The target is a SAV-6107-like HEPN domain-containing protein from Parenemella sanctibonifatiensis, possibly one domain of a longer chain. Its site is mostly helical, with hydrophobic side chains exposed among arginines and acidic residues. The binder is a 115-residue nanobody, numbered sequentially along its chain. All structures and binding outcomes here are computed, and none has been measured.

Target sequence: MMANSDPEARHRIDGLLWEADQVRSVAQRHLRAYAAAVAVGDLVLTARLPGHRPGAIPLSRIWRVLCRVAPEYAEWGLFFDSLTGRHREVLDGAQPSSREADDLLRDATSFRDRVVARLHHPAYRGRQLSEQRRRLASLGW

Starting nanobody: QVQLQESGGGLVQPGGSLRLSCAASGSPVSDYQMGWYRQPPGKQREWVATIFTDGETIYADSVKGRFAISRDNAKNTVYLQMNDLKPEDTAVYYCNAFRGRRTSWGQGTQVTVSS

The two are predicted to dock like this:
Amino acid sequence: MMANSDPEARHRIDGLLWEADQVRSVAQRHLRAYAAAVAVGDLVLTARLPGHRPGAIPLSRIWRVLCRVAPEYAEWGLFFDSLTGRHREVLDGAQPSSREADDLLRDATSFRDRVVARLHHPAYRGRQLSEQRRRLASLGW
Amino acid sequence: QVQLQESGGGLVQPGGSLRLSCAASGSPVSDYQMGWYRQPPGKQREWVATIFTDGETIYADSVKGRFAISRDNAKNTVYLQMNDLKPEDTAVYYCNAFRGRRTSWGQGTQVTVSS
Repeated sequence: MMANSDPEARHRIDGLLWEADQVRSVAQRHLRAYAAAVAVGDLVLTARLPGHRPGAIPLSRIWRVLCRVAPEYAEWGLFFDSLTGRHREVLDGAQPSSREADDLLRDATSFRDRVVARLHHPAYRGRQLSEQRRRLASLGW
Repeated sequence: QVQLQESGGGLVQPGGSLRLSCAASGSPVSDYQMGWYRQPPGKQREWVATIFTDGETIYADSVKGRFAISRDNAKNTVYLQMNDLKPEDTAVYYCNAFRGRRTSWGQGTQVTVSS
């Protein structure tokens, strides 16, 4: 049995972003900001892939899977995919600049905001059933 | 910074084919996530296809099986082969290069699918 609660996932994401903002280490800010972005990607994949569990898809694949199954986020997925190698370098001791880490934190925050807004939008929530499509259409959405 | 120039657009009948080219200068295309986007008349730009630095390709569902992205590193050029074209493929097609935070766009090439 898996804990797939949207509130729990959002709490985890918010915690990662808050921690990234608070840490003094520039490297730790970069690492936590990237981890927050991955957690946002996992939230999307939980909504789109039956049986997906957070962490089930490795970092080398997650962004490309995201692009395929959630193409409305393809620009975000491609962006974070381009940072997978840099993330590994920082894990291995590379020192990002403060600007690099702060930019990543901002980008991860923006991605979280975009996903949260869209997951609650009626048009995207109605994707599963034709009956929900008819209901949304009758409400004028 | 990489500079991109698209070519190969034009008018084609439904069911026809076109090959778009994206010639790059300033940096090797192999260092970038290279992609094609399109903007249909009166609509927002939409993602079409990407070729990653490792050579993997991915496609939007609307073009999968009809379009093929490829890269020729010797010519520093990315291609979009478009087959079985439909009127809904009518758009300005843009080449795009991503690396880190840096995004470069070409000027676009018009593709019109009409009988």

In the starting model, binder Q33 in CDR1 hydrogen bonds to the backbone of target L78, whose side chain meets binder T50, F52 and F98. CDR2 residues D54 and E56 pair with target R64, and E56 also with target R61. Framework R45 pairs with target E75, and CDR3 residue R101 with target D107. Each variant is made from the parent sequence, meaning the best design so far, and judged against it.

The I58V+R101Q variant is seemingly no different as a binder in the model. In CDR2, valine keeps the isoleucine's contacts with target C67 and R68. Glutamine gives up the salt bridge to target D107 and only grazes target F79 and D103. New contacts elsewhere, including a salt bridge from binder E56 to target R68, may compensate. The parent sequence stays.

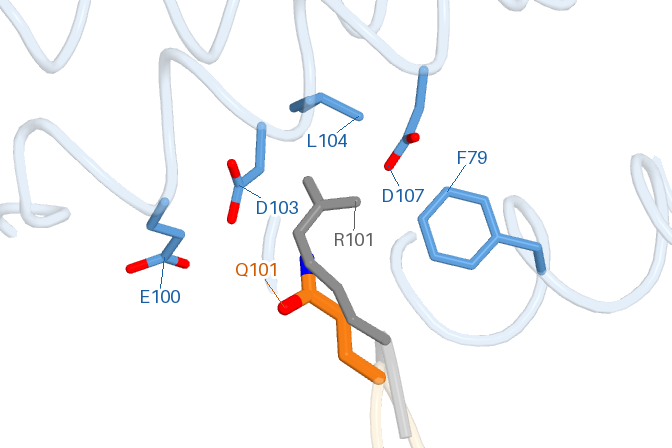
R101Q near target F79, D103 and D107, with the old side chain gray, the new one orange and target residues blue. Dashes in these pictures mark polar contacts in a single prediction; some don't hold up in repeat predictions, and the text doesn't count them.

Carrying Q33S+F52Y, the binder is predicted to be greatly impaired. The model cannot place it reliably, so there are no new contacts to read. Serine may be too short to reach the target L78 backbone, while tyrosine adds a hydroxyl to a ring that lay against target R64 and L78.

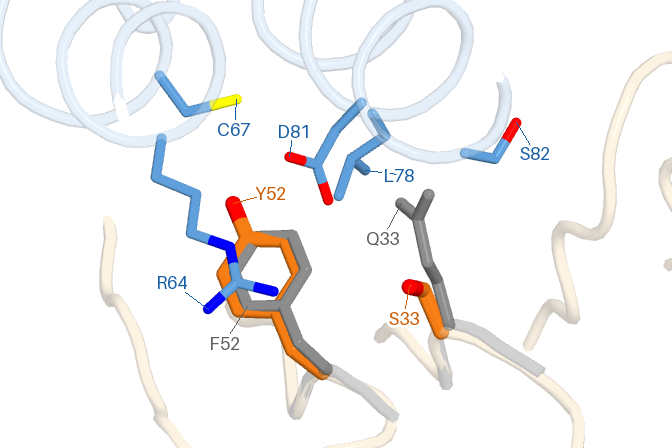
Q33S+F52Y with target R64, L78 and D81.

The D54E+G100L variant performs better than the parent sequence in the prediction, and replaces it. Glutamate keeps the salt bridge to target R64, perhaps more comfortably with its extra methylene. In CDR3, glycine only brushed target F79 and S82, and leucine finds no lasting partner. The contacts do not really explain the gain.

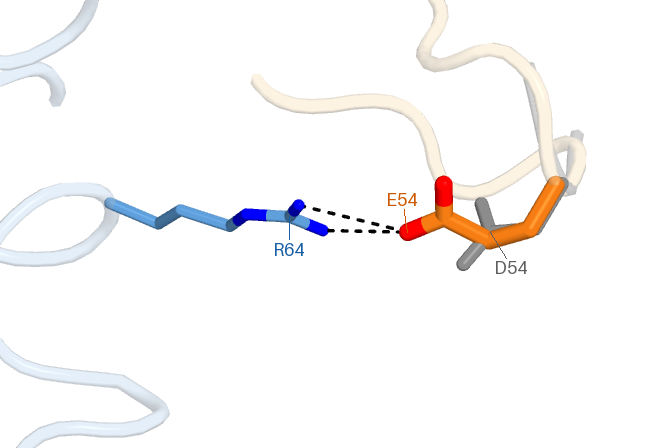
D54E beside target R64, with the old binder laid onto the new pose.

F52I+T103G is expected to hinder binding severely, and its docking is uncertain. Isoleucine remains hydrophobic but lacks the flat face that F52 offers target R64 and L78. Binder T103 had no regular target contact, though glycine there could loosen CDR3.

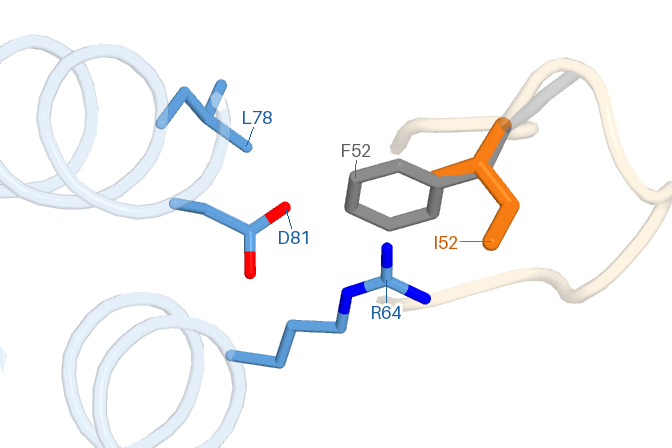
F52I near target R64 and L78, laid onto the earlier design's pose.

E56W+Y59D is likely a large setback, with no dependable model of the complex. Tryptophan cannot replace the salt bridges from binder E56 to target R61 and R64. Its CDR2 neighbor Y59 only skimmed target R68, so the lost carboxylate is the more obvious suspect, although the two mutations are not separated.

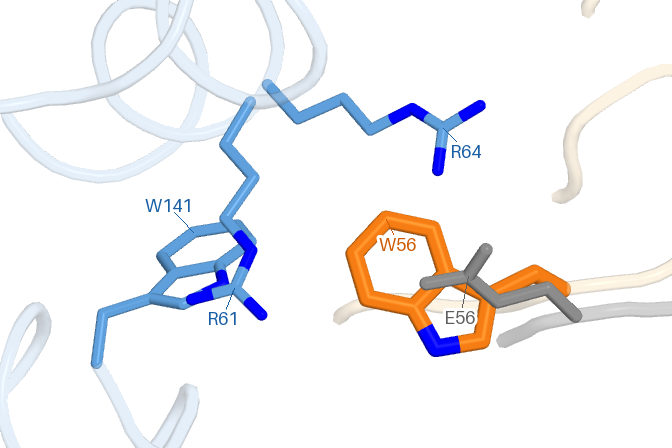
E56W with target R61, R64 and W141.

Modelled with the target, F52E+I58Y appears a far weaker binder and has no clear placement. Glutamate might seem suited to target R64, but it would also put charge beside the hydrophobic target L78. Tyrosine adds bulk where binder I58 rested against target R64 and C67.

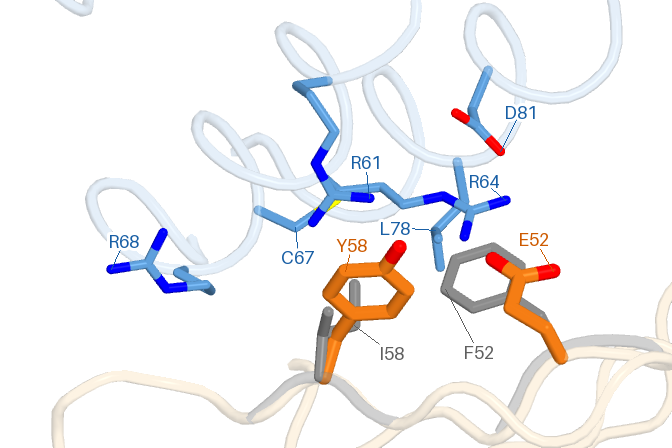
F52E+I58Y near target R64, C67 and L78, laid onto the earlier design's pose.

With F98I+L100G, predicted binding improves, and this becomes the parent sequence. Binder F98 had shifted onto target S82, whereas isoleucine sits against target L78, a better chemical match. The restored glycine makes a backbone hydrogen bond to target S82, and binder Q33 regains its bond to the target L78 backbone. Together these seem to outweigh lost packing by binder W47 and E56.

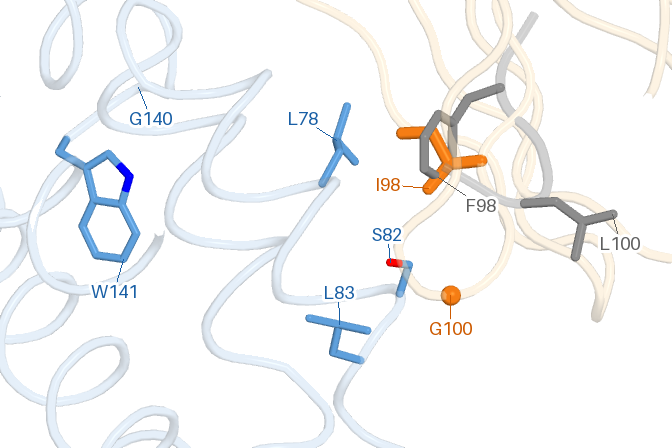
F98I+L100G with target L78, S82 and L83.

The E56W+R101W variant fares far worse than the parent sequence in the calculation, and cannot be positioned with any certainty. It removes charges from both CDR2 and CDR3, forfeiting salt bridges to target R61, R64 and D107. Since R101Q was tolerated alongside I58V, position 56 looks the more sensitive, though tryptophan at 101 may bring its own crowding.

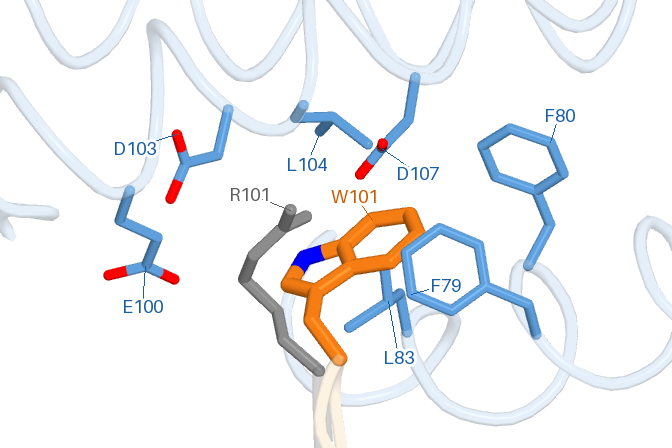
R101W near target F79, D103 and D107, laid onto the earlier design's pose.

F52Y+E56R is predicted to hurt binding badly, and the binder's orientation is unresolved. Arginine would face target R61 and R64 with like charge where glutamate made salt bridges. That repulsion is a plausible cause, but the hydroxyl added at binder position 52 may also contribute.

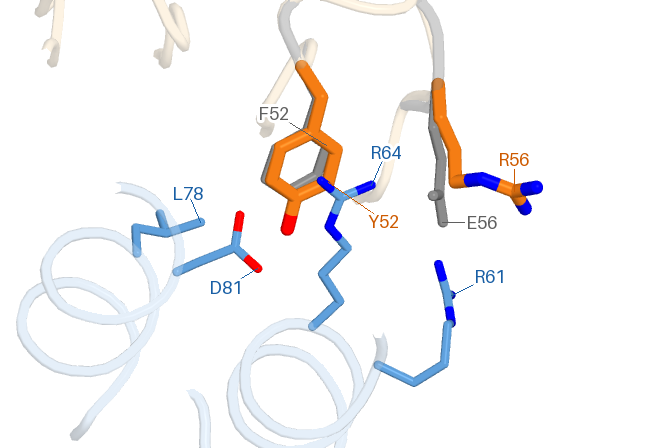
F52Y+E56R near target R61, R64 and L78, laid onto the earlier design's pose.

Q33I+G100I is probably a major step back. Isoleucine at 33 leans on target S82 and cannot make the glutamine's hydrogen bond to the target L78 backbone. At 100, the backbone bond to target S82 gives way to glancing contact with target S82 and L83. Leucine was accommodated at 100 earlier, so bulk alone is an unlikely explanation, and losing both hydrogen bonds may matter more.

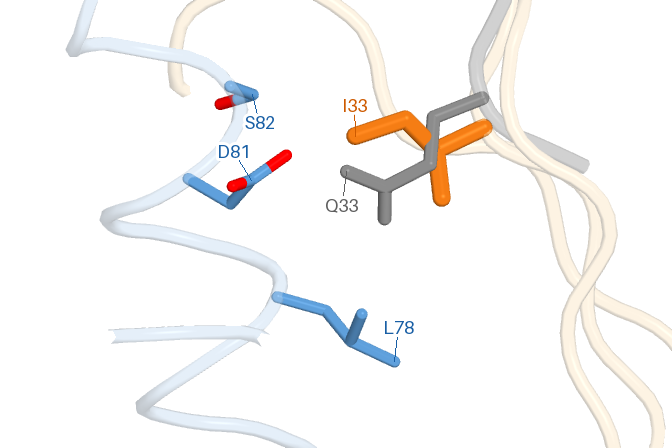
Q33I with target L78, D81 and S82.

In the model, I98T+G100Q looks a much weaker binder. Neither new CDR3 residue holds a contact with the target. The smaller, more polar threonine lets go of target L78, the backbone bond to target S82 disappears, and binder Q33 also stops pressing against target L78. Uncovering that leucine probably accounts for part of the loss.

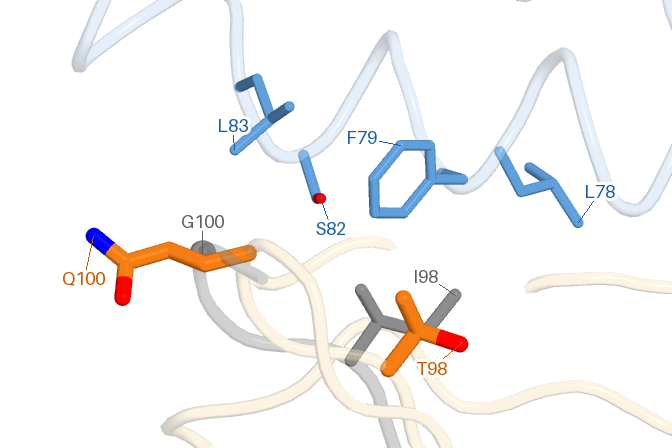
I98T+G100Q with target L78, F79 and S82.

Carrying F52W+E54Y, the binder is computed to be heavily impaired, and no trustworthy arrangement emerges. Both parent residues engage target R64, one through its ring and the other through its charge. Tyrosine removes the salt bridge, and tryptophan may be too large for the space beside target R64 and L78.

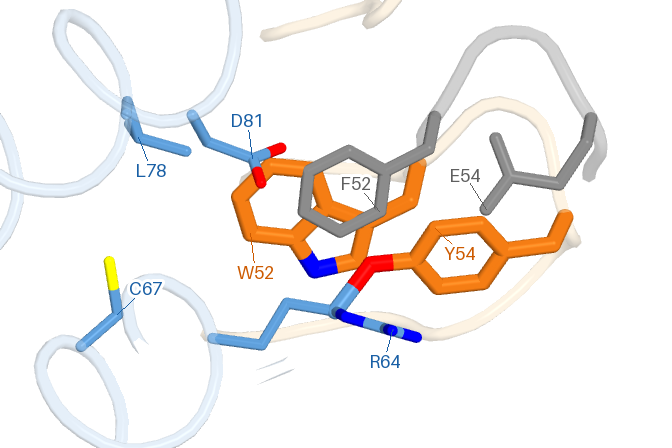
F52W+E54Y with target R64, L78 and D81.

The Q33E+I98T variant is predicted to perform far below the parent sequence, with its position on the target left uncertain. Both original residues touch target L78. Glutamate keeps the shape of glutamine but loses its hydrogen bond donor and brings negative charge near target D81, while threonine again offers less hydrophobic surface.

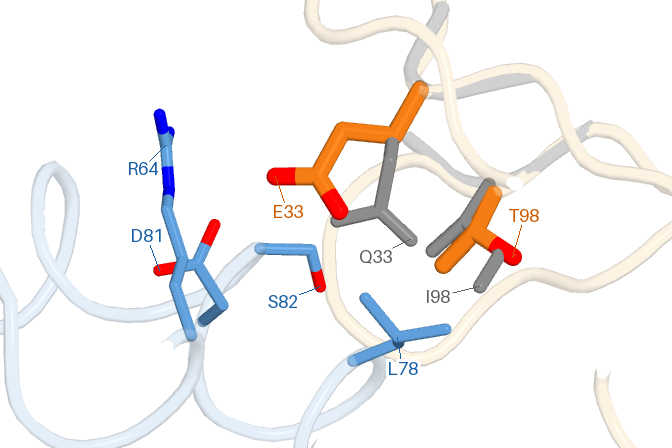
Q33E+I98T near target L78, D81 and S82, laid onto the earlier design's pose.

Q33H+R102D is expected to help binding, and the pair is carried forward as the parent sequence. Histidine trades the glutamine's contacts with target L78 for a hydrogen bond to target D81, and lays its ring against target D81 and S82. CDR3 position 102 has no persistent contact before or after. The visible change is at 33, but the charge reversal could act indirectly, so neither mutation can take sole credit.

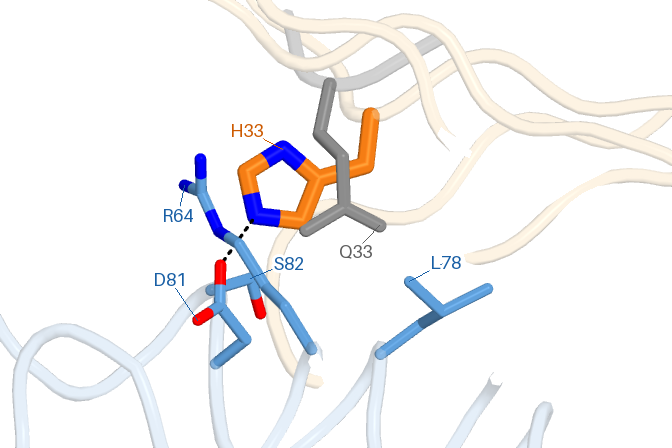
Q33H with target L78, D81 and S82.

T50F+F52L is likely a large setback. Both new CDR2 side chains still touch target L78, and leucine also reaches target R64, but the surrounding contacts shift. Binder E56 swaps target R61 for R68, binder W47 leaves target C67, and binder H33 moves its packing from target D81 to L78. Binder Y37 gains a hydrogen bond to target E75. Moving the ring may spoil the fit, although these exchanges hardly explain so large a drop.

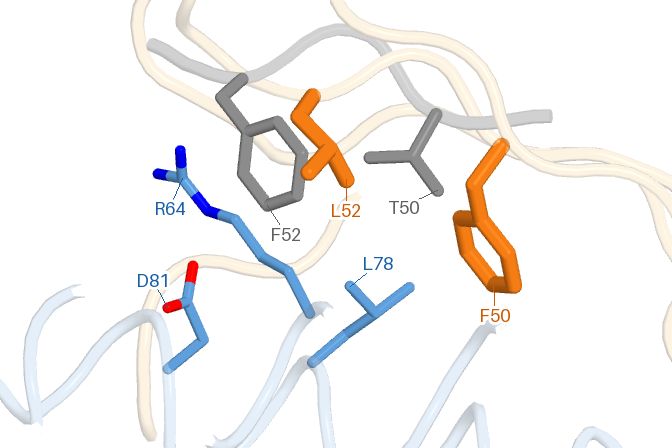
T50F+F52L with target R64, L78 and D81.

By prediction, H33W+F52R is a far poorer binder, and the model settles on no convincing complex. Tryptophan may be too bulky to reproduce the histidine's bond to target D81. Arginine at 52 would put positive charge next to target R64 and a polar group over target L78.

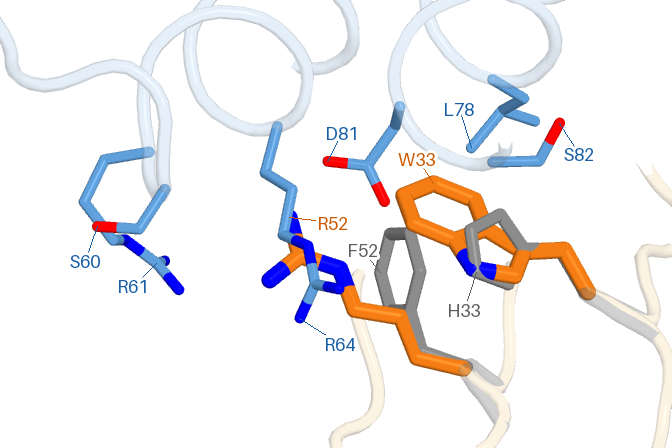
H33W+F52R near target R64, L78 and D81, laid onto the earlier design's pose.

With E56L+R101L, modelled binding is severely impaired and the docking is again unreliable. Leucine at 56 cannot pair with target R61 and R64. At 101 it might still cover target F79, and it would remove the like charge near target R106, but it sacrifices salt bridges to target D103 and D107.

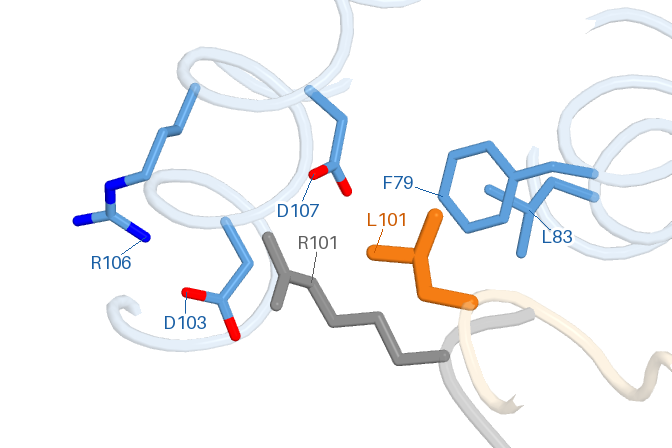
R101L near target F79, D103, R106 and D107, laid onto the earlier design's pose.

The best design overall carries Q33H+D54E+F98I+R102D relative to the start. It is predicted to bind far better than the starting nanobody, and its interface is modelled with confidence.

Final sequence: QVQLQESGGGLVQPGGSLRLSCAASGSPVSDYHMGWYRQPPGKQREWVATIFTEGETIYADSVKGRFAISRDNAKNTVYLQMNDLKPEDTAVYYCNAIRGRDTSWGQGTQVTVSS

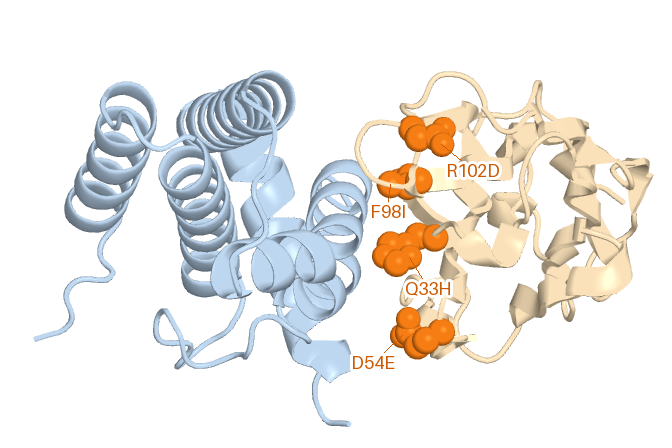
The final complex, with the target pale blue, the binder pale orange and side chains that differ from the start as orange spheres.

The predictions favor a binder that covers target L78 and meets the surrounding charges with their opposites, though paired mutations make each positional preference an inference. Binder T50, F52 and I98 form the cover, with I58 or a similar aliphatic residue against target C67. Phenylalanine looks best at 52, since every variant replacing it fares far worse, whether the substitute is aromatic, aliphatic or charged. Target R61 and R64 call for acidic side chains at binder 54 and 56. Target D81 and S82 suit a compact hydrogen bond donor such as histidine at binder 33 and an available backbone at G100. Binder R101 complements target F79, D103 and D107, but appears less essential.

The framework also carries part of the modelled interface. Binder Y37, R45 and W105 surround target E75, binder W47 lies on target C67 and A74, and binder D61 pairs with target R68 and R135 while hydrogen bonding to target S138. The predictions argue against neutral or positive residues at binder 56, any replacement of F52, threonine at 98, and a very small, aliphatic, acidic or oversized side chain at 33.